Side-chain changes at the interface between a nanobody and a relaxase domain

The target, taken from a relaxase/mobilization nuclease domain-containing protein of Eubacteriales, has the sequence: MAVNKTINKRTNTHGAMRNCIEYVLRQDKTSELLTYVTGPYCHNEINYDLVYRTFLEEKKMWNKDTGRMYAHNIISWHKDEQITPEQAFEFGKEFAENWFSGFQTLVAVHKDKDHIHCHLVTNSVSYEDGRK

The starting binder is a 120-residue nanobody (VHH), numbered sequentially along the chain: EVQLVESGGGLVQAGGSLRLSCAASGFTSSKSFFTWYRQAPGKEREWVAAISSKDRTFYADSVKGRFTISRDNSKNTVYLQMNSLKPEDTAVYYCNVFKPAEGGDLYSYWGQGTQVTVSS

Backbone model:
């Protein structure tokens, strides 16, 4: 059963944001490097340092480097639901485009023994107009 | 308030057809991904079919070729056309949507379900 999960963590520090992005992009959890970042950055390479820097620079550009730094959402399917990692990834990208339009969102699919997880990490400041 | 209401279930003989409806209210359904799940007695809830905001459709292998998911945005309604029904399709069918709340946190919303019973 697809189950969404919002991660209730402290999300108000740069360190927490960096750690979240690094965790989501760890190769030992990503079965096929199914990663994507929405918005205008990270066209040629996705790594945690680059994604972290673009998130941070957007906050600095709009002078909104306070408060909540990001949101981390996870959509999970049990292995018996017969969804492929590629299908979960396409769902995740489309979801981010629909609901987080104008905000950078890192989309990454992880597979463990029992589940496929689609991680969505969304910047708190819009690259379009600096809205939060 | 977000609400999902399923309808169209019932008793049908094997080989028959049913059309389920999921009526949505309280949010912009045209941006939403809708998913059908089912749960047979004593079993875990199973994913069946999904439709994206761009009308891309996805099906579990067990229903491919027999079930068709569709949507009518003017009625805020998603449908599941079920053909060539088998006793194994007997379950409560649920409609589901994921939607962000304030602050960007994602929530999952479910209907109450509609019973489908397929007799041999």
């Amino acid at each position: 059963m697809a189950v969404n999960k919002t991660i209730n963590k402290r999300t108000n520090t740069h360190g927490a944001m960096r750690n979240c992005i690094e965790y989501v992009l760890r190769q030992d959890k990503t079965s096929e490097l199914l990663t994507y970042v929405t918005g205008p950055y990270c066209h040629n390479e996705i790594n945690y340092d680059l994604v972290y820097r673009t998130f941070l620079e957007e906050k600095k550009m709009w002078n909104k480097d306070t408060g909540r730094m990001y949101a981390h959402n996870i959509i999970s399917w049990h292995k018996d639901e017969q969804i492929t990692p590629e299908q979960a990834f396409e769902f995740g990208k489309e979801f981010a485009e629909n609901w987080f339009s104008g905000f950078q969102t890192l989309v990454a699919v992880h597979k463990d023994k029992d589940h496929i997880h689609c991680h969505l990490v969304t910047n708190s400041v819009s690259y379009e107009d600096g809205r939060k | 308030e977000v609400q999902l209401v399923e309808s169209g279930g019932g008793l049908v003989q094997a080989g028959g057809s049913l059309r389920l409806s999921c009526a949505a209210s309280g949010f912009t359904s045209s941006k939403s991904f809708f998913t059908w799940y089912r749960q047979a007695p004593g079993k875990e809830r199973e994913w069946v079919a999904a439709i994206s905001s761009k009308d891309r459709t996805f099906y579990a292998d067990s229903v491919k070729g027999r079930f068709t998911i569709s949507r009518d945005n003017s009625k805020n309604t998603v449908y599941l056309q079920m053909n060539s029904l088998k006793p194994e399709d007997t379950a409560v069918y649920y409609c589901n949507v994921f939607k962000p709340a304030e602050g960007g946190d994602l929530y999952s919303y479910w209907g109450q379900g509609t019973q489908v019973t397929v007799s041999s």

The site spans a helical face of the target, including Phe91, Glu94, Phe95, Asn98 and Trp99, and strands bearing Asn4, Asn73 and Ile75. The binder's CDR1 and CDR2 loops meet the helical face, CDR3 reaches both regions, and the framework covers the target's N terminus. All structures, and all judgements of whether binding rises, falls or holds, are computed rather than measured. Each variant is made from the parent sequence, the best design so far, and replaces it only if predicted to improve on it.

Methionine in place of Phe33, in CDR1, is predicted to make the binder inferior to the parent sequence. The original ring rests against target Phe91, Glu94 and Phe95. The variant cannot be placed reliably, so its contacts are unknown.

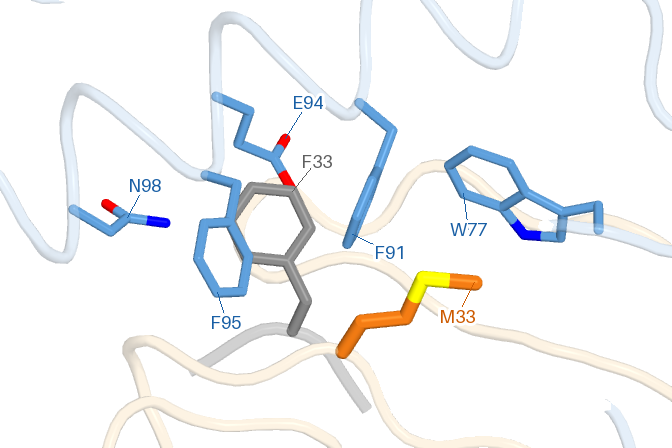
Methionine (orange) in place of binder Phe33 (gray), with target Phe91, Glu94 and Phe95 in blue. Each close-up shows one of several predicted models, with close polar atoms joined by dashes; the description keeps to bonds found in a majority of the models.

With leucine in place of Phe33, the computed outcome is again looser binding, and again no dependable structure emerges. A flat ring may suit the target's two phenylalanines better than an aliphatic chain does, at least in this parent sequence.

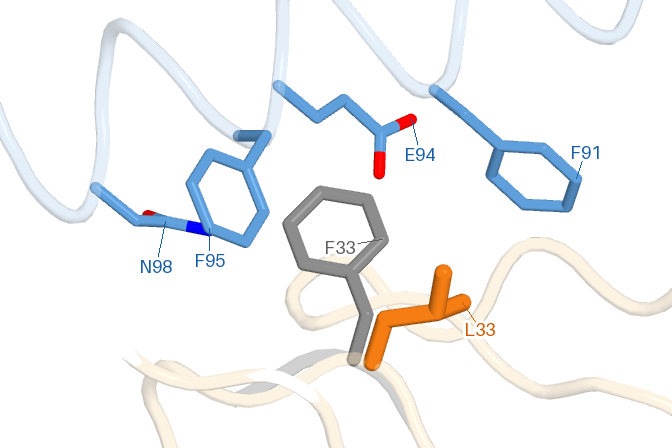
Leucine in place of binder Phe33, near target Phe91, Glu94 and Phe95.

Given glutamine in place of Ser108, in CDR3, the binder is expected to hold on about as tightly as before. Serine only grazes target Asn4, and glutamine only grazes Ala2 and Asn4, suggesting a peripheral side chain. Serine stays.

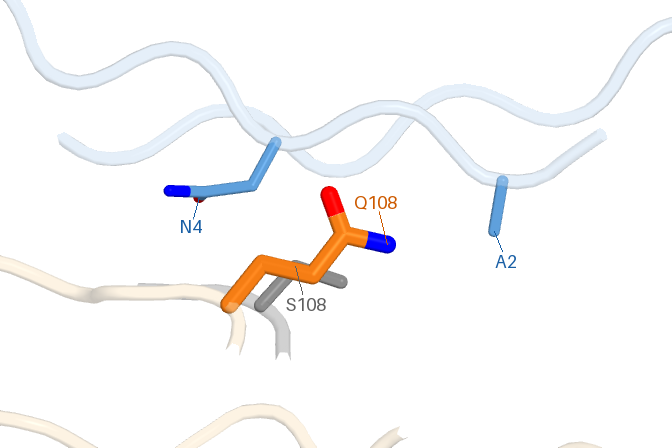
Glutamine in place of binder Ser108, near target Ala2 and Asn4.

Leucine in place of Gly104, in CDR3, makes for a far better predicted binder. The backbone hydrogen bond to target Asn73 persists, and the new side chain settles against target Ala71, Phe100 and Thr122. Covering this largely nonpolar patch probably outweighs the losses elsewhere, including a hydrogen bond from binder Gly103 to target Arg68. Leu104 is carried forward.

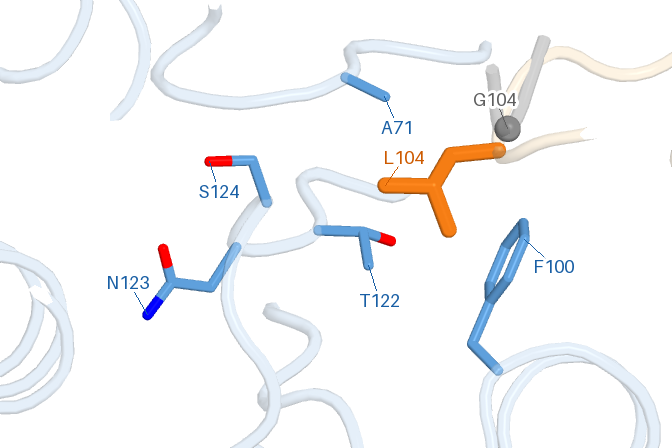
Leucine in place of binder Gly104, near target Ala71, Phe100 and Thr122.

Leucine in place of Phe33, together with glutamine in place of Ser53 in CDR2, is flagged by the prediction as probably looser than the new parent sequence. Leu33 touches target Phe91 and Phe95 but not Glu94. Serine hydrogen-bonds to target Glu94 and Asn98, whereas glutamine engages only Asn98. Both changes withdraw from Glu94, and their effects cannot be separated.

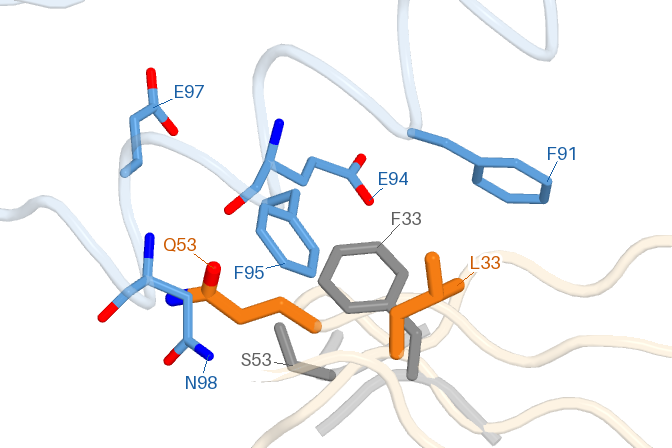
Leucine and glutamine in place of binder Phe33 and Ser53, near target Phe91, Glu94, Phe95 and Asn98.

By the model's reckoning, leucine in place of Pro100, in CDR3, gives a weaker binder. Either residue lies against target Trp99 and Phe100, while contacts elsewhere are both gained and lost. Proline's rigid backbone may help to shape the loop.

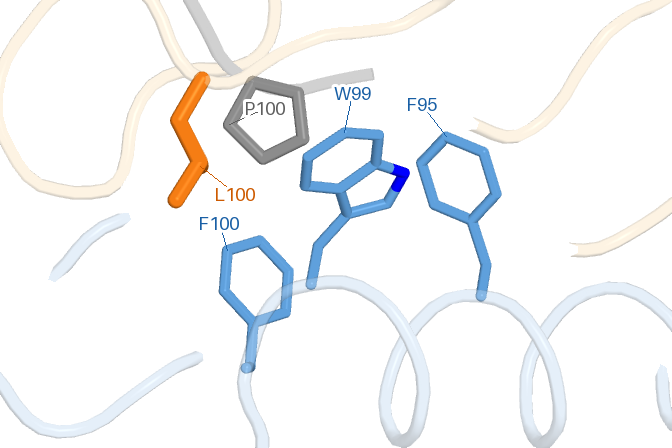
Leucine in place of binder Pro100, near target Phe95, Trp99 and Phe100.

Phenylalanine in place of Leu106, in CDR3, is predicted to leave the binder far inferior to the parent sequence. Leucine makes backbone hydrogen bonds to target Asn4, Thr6 and Asn73 while nestling against Ile75 and Phe95. The variant has no trustworthy bound arrangement, perhaps because the ring is too bulky here.

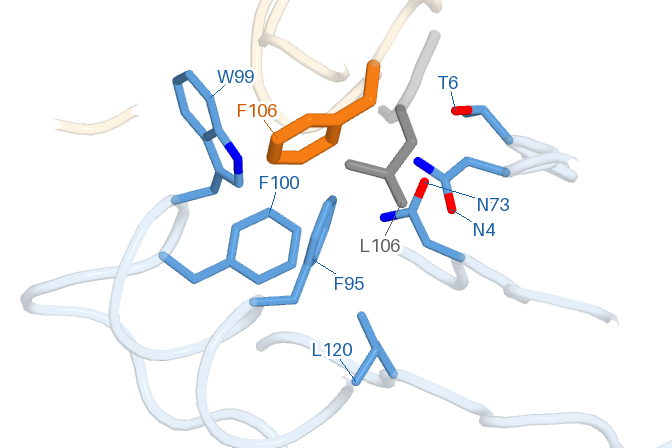
Phenylalanine in place of binder Leu106, near target Asn4, Thr6, Asn73 and Phe95.

For glutamate in place of Asp105, in CDR3, the computed outcome is a looser binder. Both acids touch target Thr6 and form a salt bridge with Arg68, so the contacts do not explain the difference.

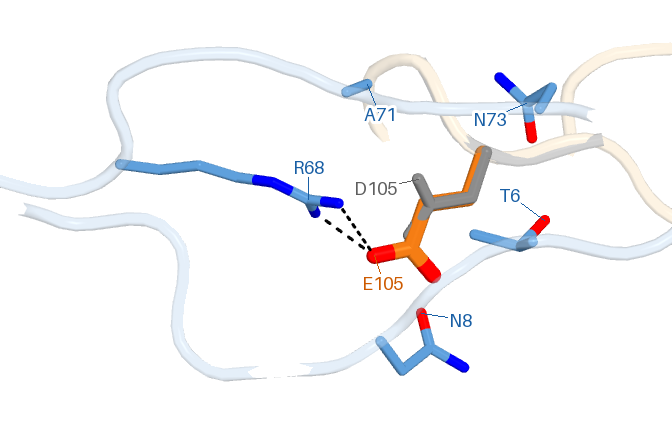
Glutamate in place of binder Asp105, near target Thr6 and Arg68.

With valine in place of Ser52 in CDR2 and alanine in place of Tyr107 in CDR3, the binder is expected to hold the target more loosely. Valine still touches target Glu94 but lacks the hydroxyl that hydrogen-bonds to it, while position 107 merely brushes target Asn4 in either form. The lost bond is a plausible cause, although neither change is isolated.

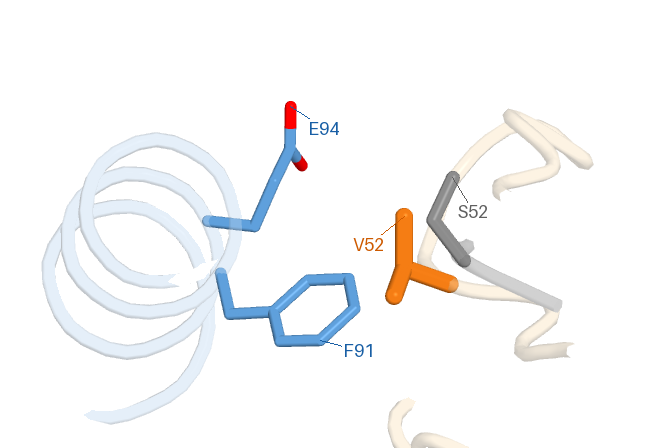
Valine in place of binder Ser52, near target Phe91 and Glu94.

Tryptophan in place of Lys99, in CDR3, makes for a worse predicted binder. Both side chains lean on the target's Trp99, but neighbouring binder Pro100 loses contact with target Phe100. The larger ring may disturb the seating of the loop.

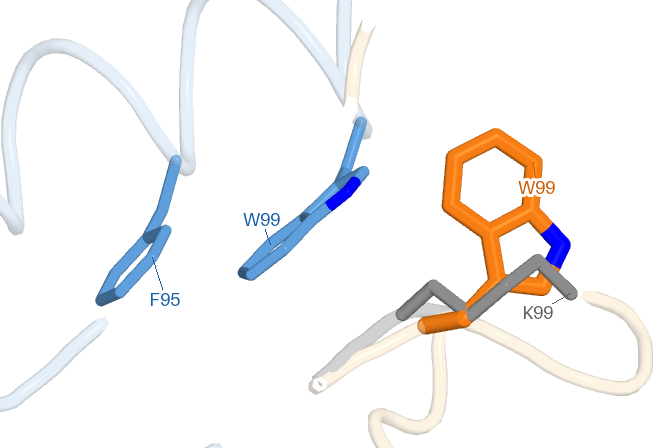
Tryptophan in place of binder Lys99, near target Phe95 and Trp99.

Methionine in place of Phe33, combined with isoleucine in place of Leu106, registers in the prediction as probably tighter than the parent sequence. Met33 retains only target Phe91. Ile106 preserves the backbone hydrogen bonds and exchanges packing against target Ile75 for Asn4 and Phe100, while binder Pro100 takes over from Phe98 in touching target Phe95. Methionine alone is unfavourable in the starting sequence, which hints at a role for isoleucine, but the parent sequence differs and credit belongs to the pair. Both are carried forward.

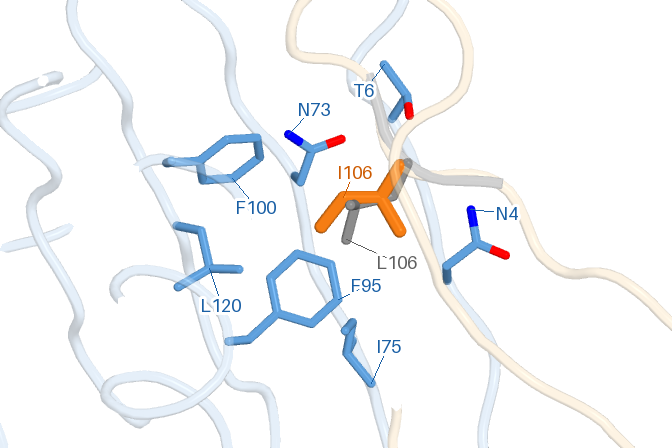
Isoleucine in place of binder Leu106, near target Asn4, Asn73, Ile75, Phe95 and Phe100.

As modelled, the variant with tyrosine in place of Ser53 is a much weaker binder. Hydrogen bonds to target Glu94 and Asn98 give way to simple packing against those residues. Together with the glutamine variant, this suggests that the position needs a small polar group close to the backbone.

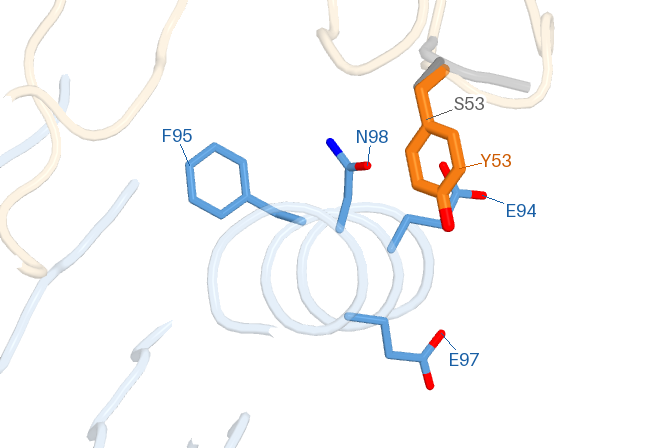
Tyrosine in place of binder Ser53, near target Glu94 and Asn98.

Valine in place of Leu104 is predicted to make the binder far inferior to the parent sequence. It keeps target Ala71, Phe100 and the backbone bond to Asn73 but no longer reaches Thr122, so it may fill the patch less well.

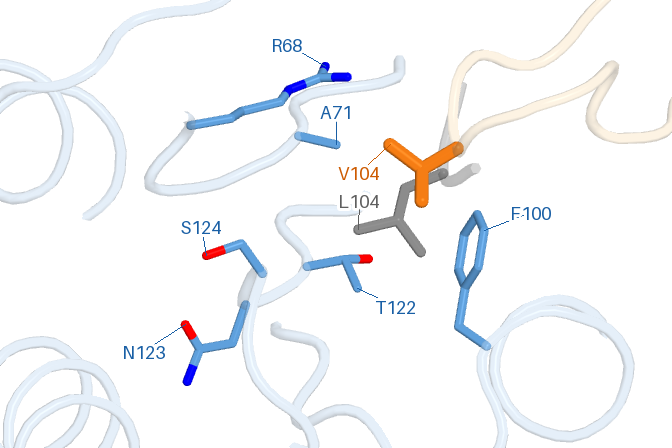
Valine in place of binder Leu104, near target Ala71, Phe100 and Thr122.

With isoleucine in place of Leu104, the computed outcome is also much looser binding. Isoleucine has the same target partners as leucine, including Thr122, so reach cannot explain both results. Valine and isoleucine each branch next to the backbone, a shape this position may tolerate poorly.

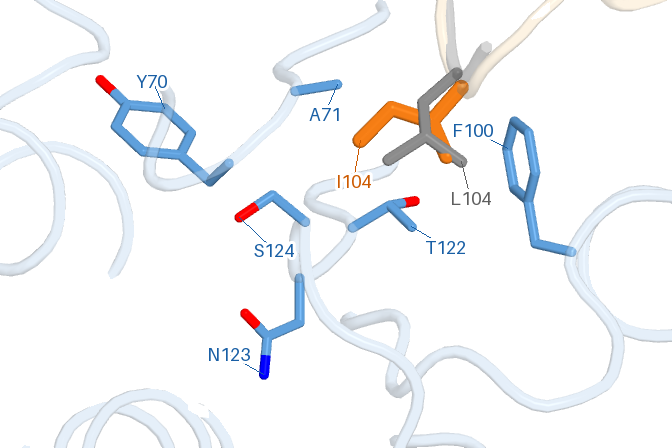
Isoleucine in place of binder Leu104, near target Ala71, Phe100 and Thr122.

Given methionine in place of Phe58, in CDR2, the binder is expected to grip the target more tightly. Phenylalanine meets only target Gln87, whereas methionine also reaches Ile83. Its flexible chain presumably finds nonpolar surface that the rigid ring misses. Met58 joins the parent sequence.

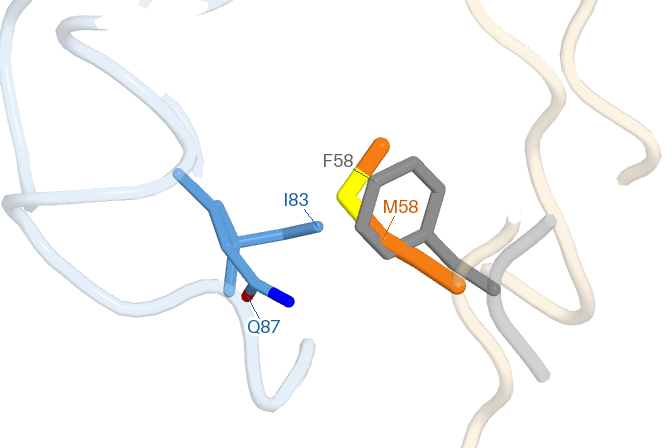
Methionine in place of binder Phe58, near target Ile83 and Gln87.

Leucine in place of Phe98 and glycine in place of Asp105, both in CDR3, make for a far worse predicted binder. Leu98 keeps target Ile75 but trades Ala2, Val3 and Asn4 for Phe91 and Phe95. Glycine gives up the salt bridge to target Arg68, and binder Lys31 also loses contacts. This variant alone cannot apportion the loss.

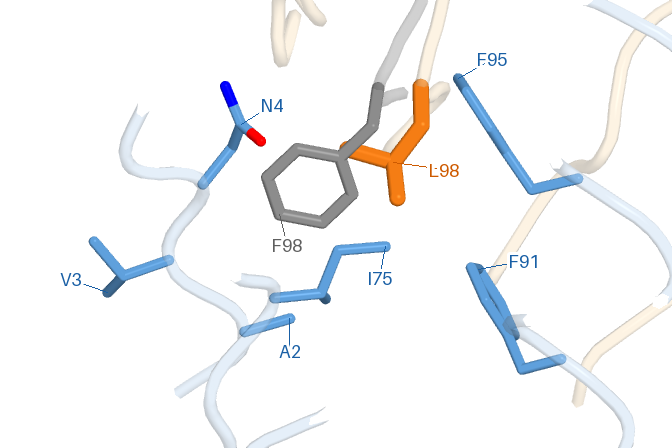
Leucine in place of binder Phe98, near target Ala2, Val3, Asn4, Ile75, Phe91 and Phe95.

Isoleucine in place of Lys99 is flagged by the prediction as probably much looser. Lysine lies against target Trp99, whereas isoleucine finds no lasting partner, and binder Lys31 also lets go of Trp99. Considered alongside tryptophan, this suggests that a long, slender side chain fits best.

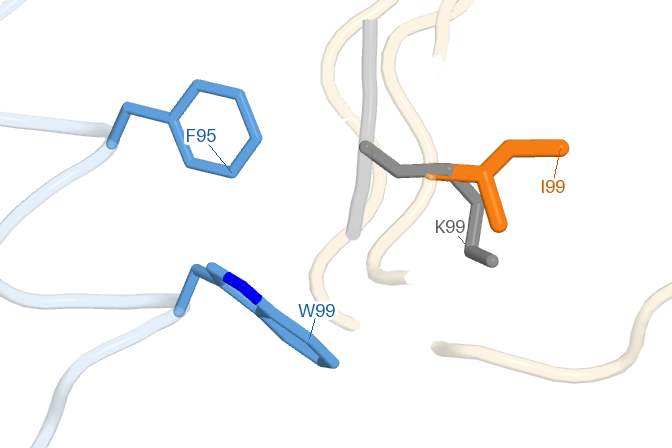
Isoleucine in place of binder Lys99, near target Phe95 and Trp99.

By the model's reckoning, glycine in place of Asp105, now alone, gives a much weaker binder. The salt bridge to target Arg68 disappears, leaving only glancing contacts, and binder Lys31 loses its hydrogen bonds to target Asn98. Glycine thus suffices for a large loss, leaving the effect of Leu98 unresolved. Since glutamate also falls short, aspartate's length probably matters as well as its charge.

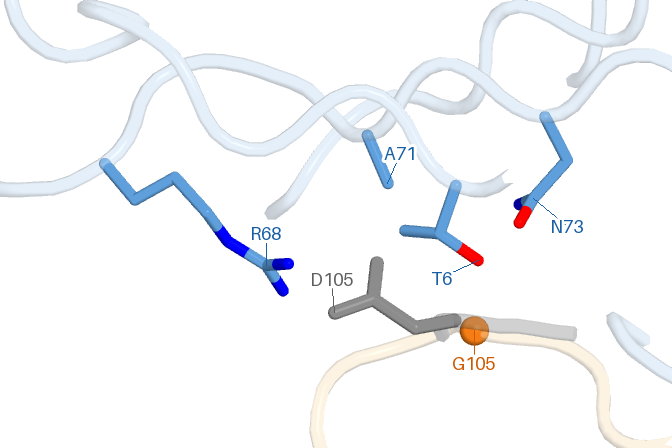
Glycine in place of binder Asp105, near target Thr6, Arg68 and Asn73.

The best design carries Met33, Met58, Leu104 and Ile106. It is predicted to bind far better than the starting nanobody, with moderate confidence in the modelled interface.

Its sequence is: EVQLVESGGGLVQAGGSLRLSCAASGFTSSKSMFTWYRQAPGKEREWVAAISSKDRTMYADSVKGRFTISRDNSKNTVYLQMNSLKPEDTAVYYCNVFKPAEGLDIYSYWGQGTQVTVSS

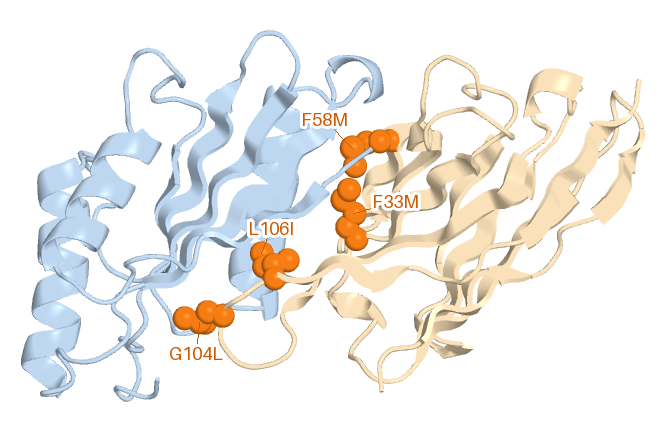
The final complex, with the target in pale blue, the binder in pale orange and side chains that differ from the start as orange spheres.

The predictions favour a binder whose CDR3 hydrogen-bonds through its backbone to target Asn4 and Asn73 while covering the nonpolar surface around Ala71, Phe95, Trp99 and Phe100. In that loop they most clearly prefer leucine at 104, along with aspartate at 105 for target Arg68, lysine at 99 and proline at 100. An aliphatic residue suits 106, with isoleucine supported only in company with Met33. In CDR2, they favour small hydroxyl side chains facing target Glu94 and Asn98, at 53 and less certainly at 52, and a flexible methionine at 58 reaching target Ile83.

They disfavour branching next to the backbone at binder positions 99 and 104, aromatic bulk at 53, 99 and 106, and lengthening or removing the acid at 105. Even similar residues with the same contact partners can differ sharply in predicted binding, so shape appears to matter here as much as chemical class.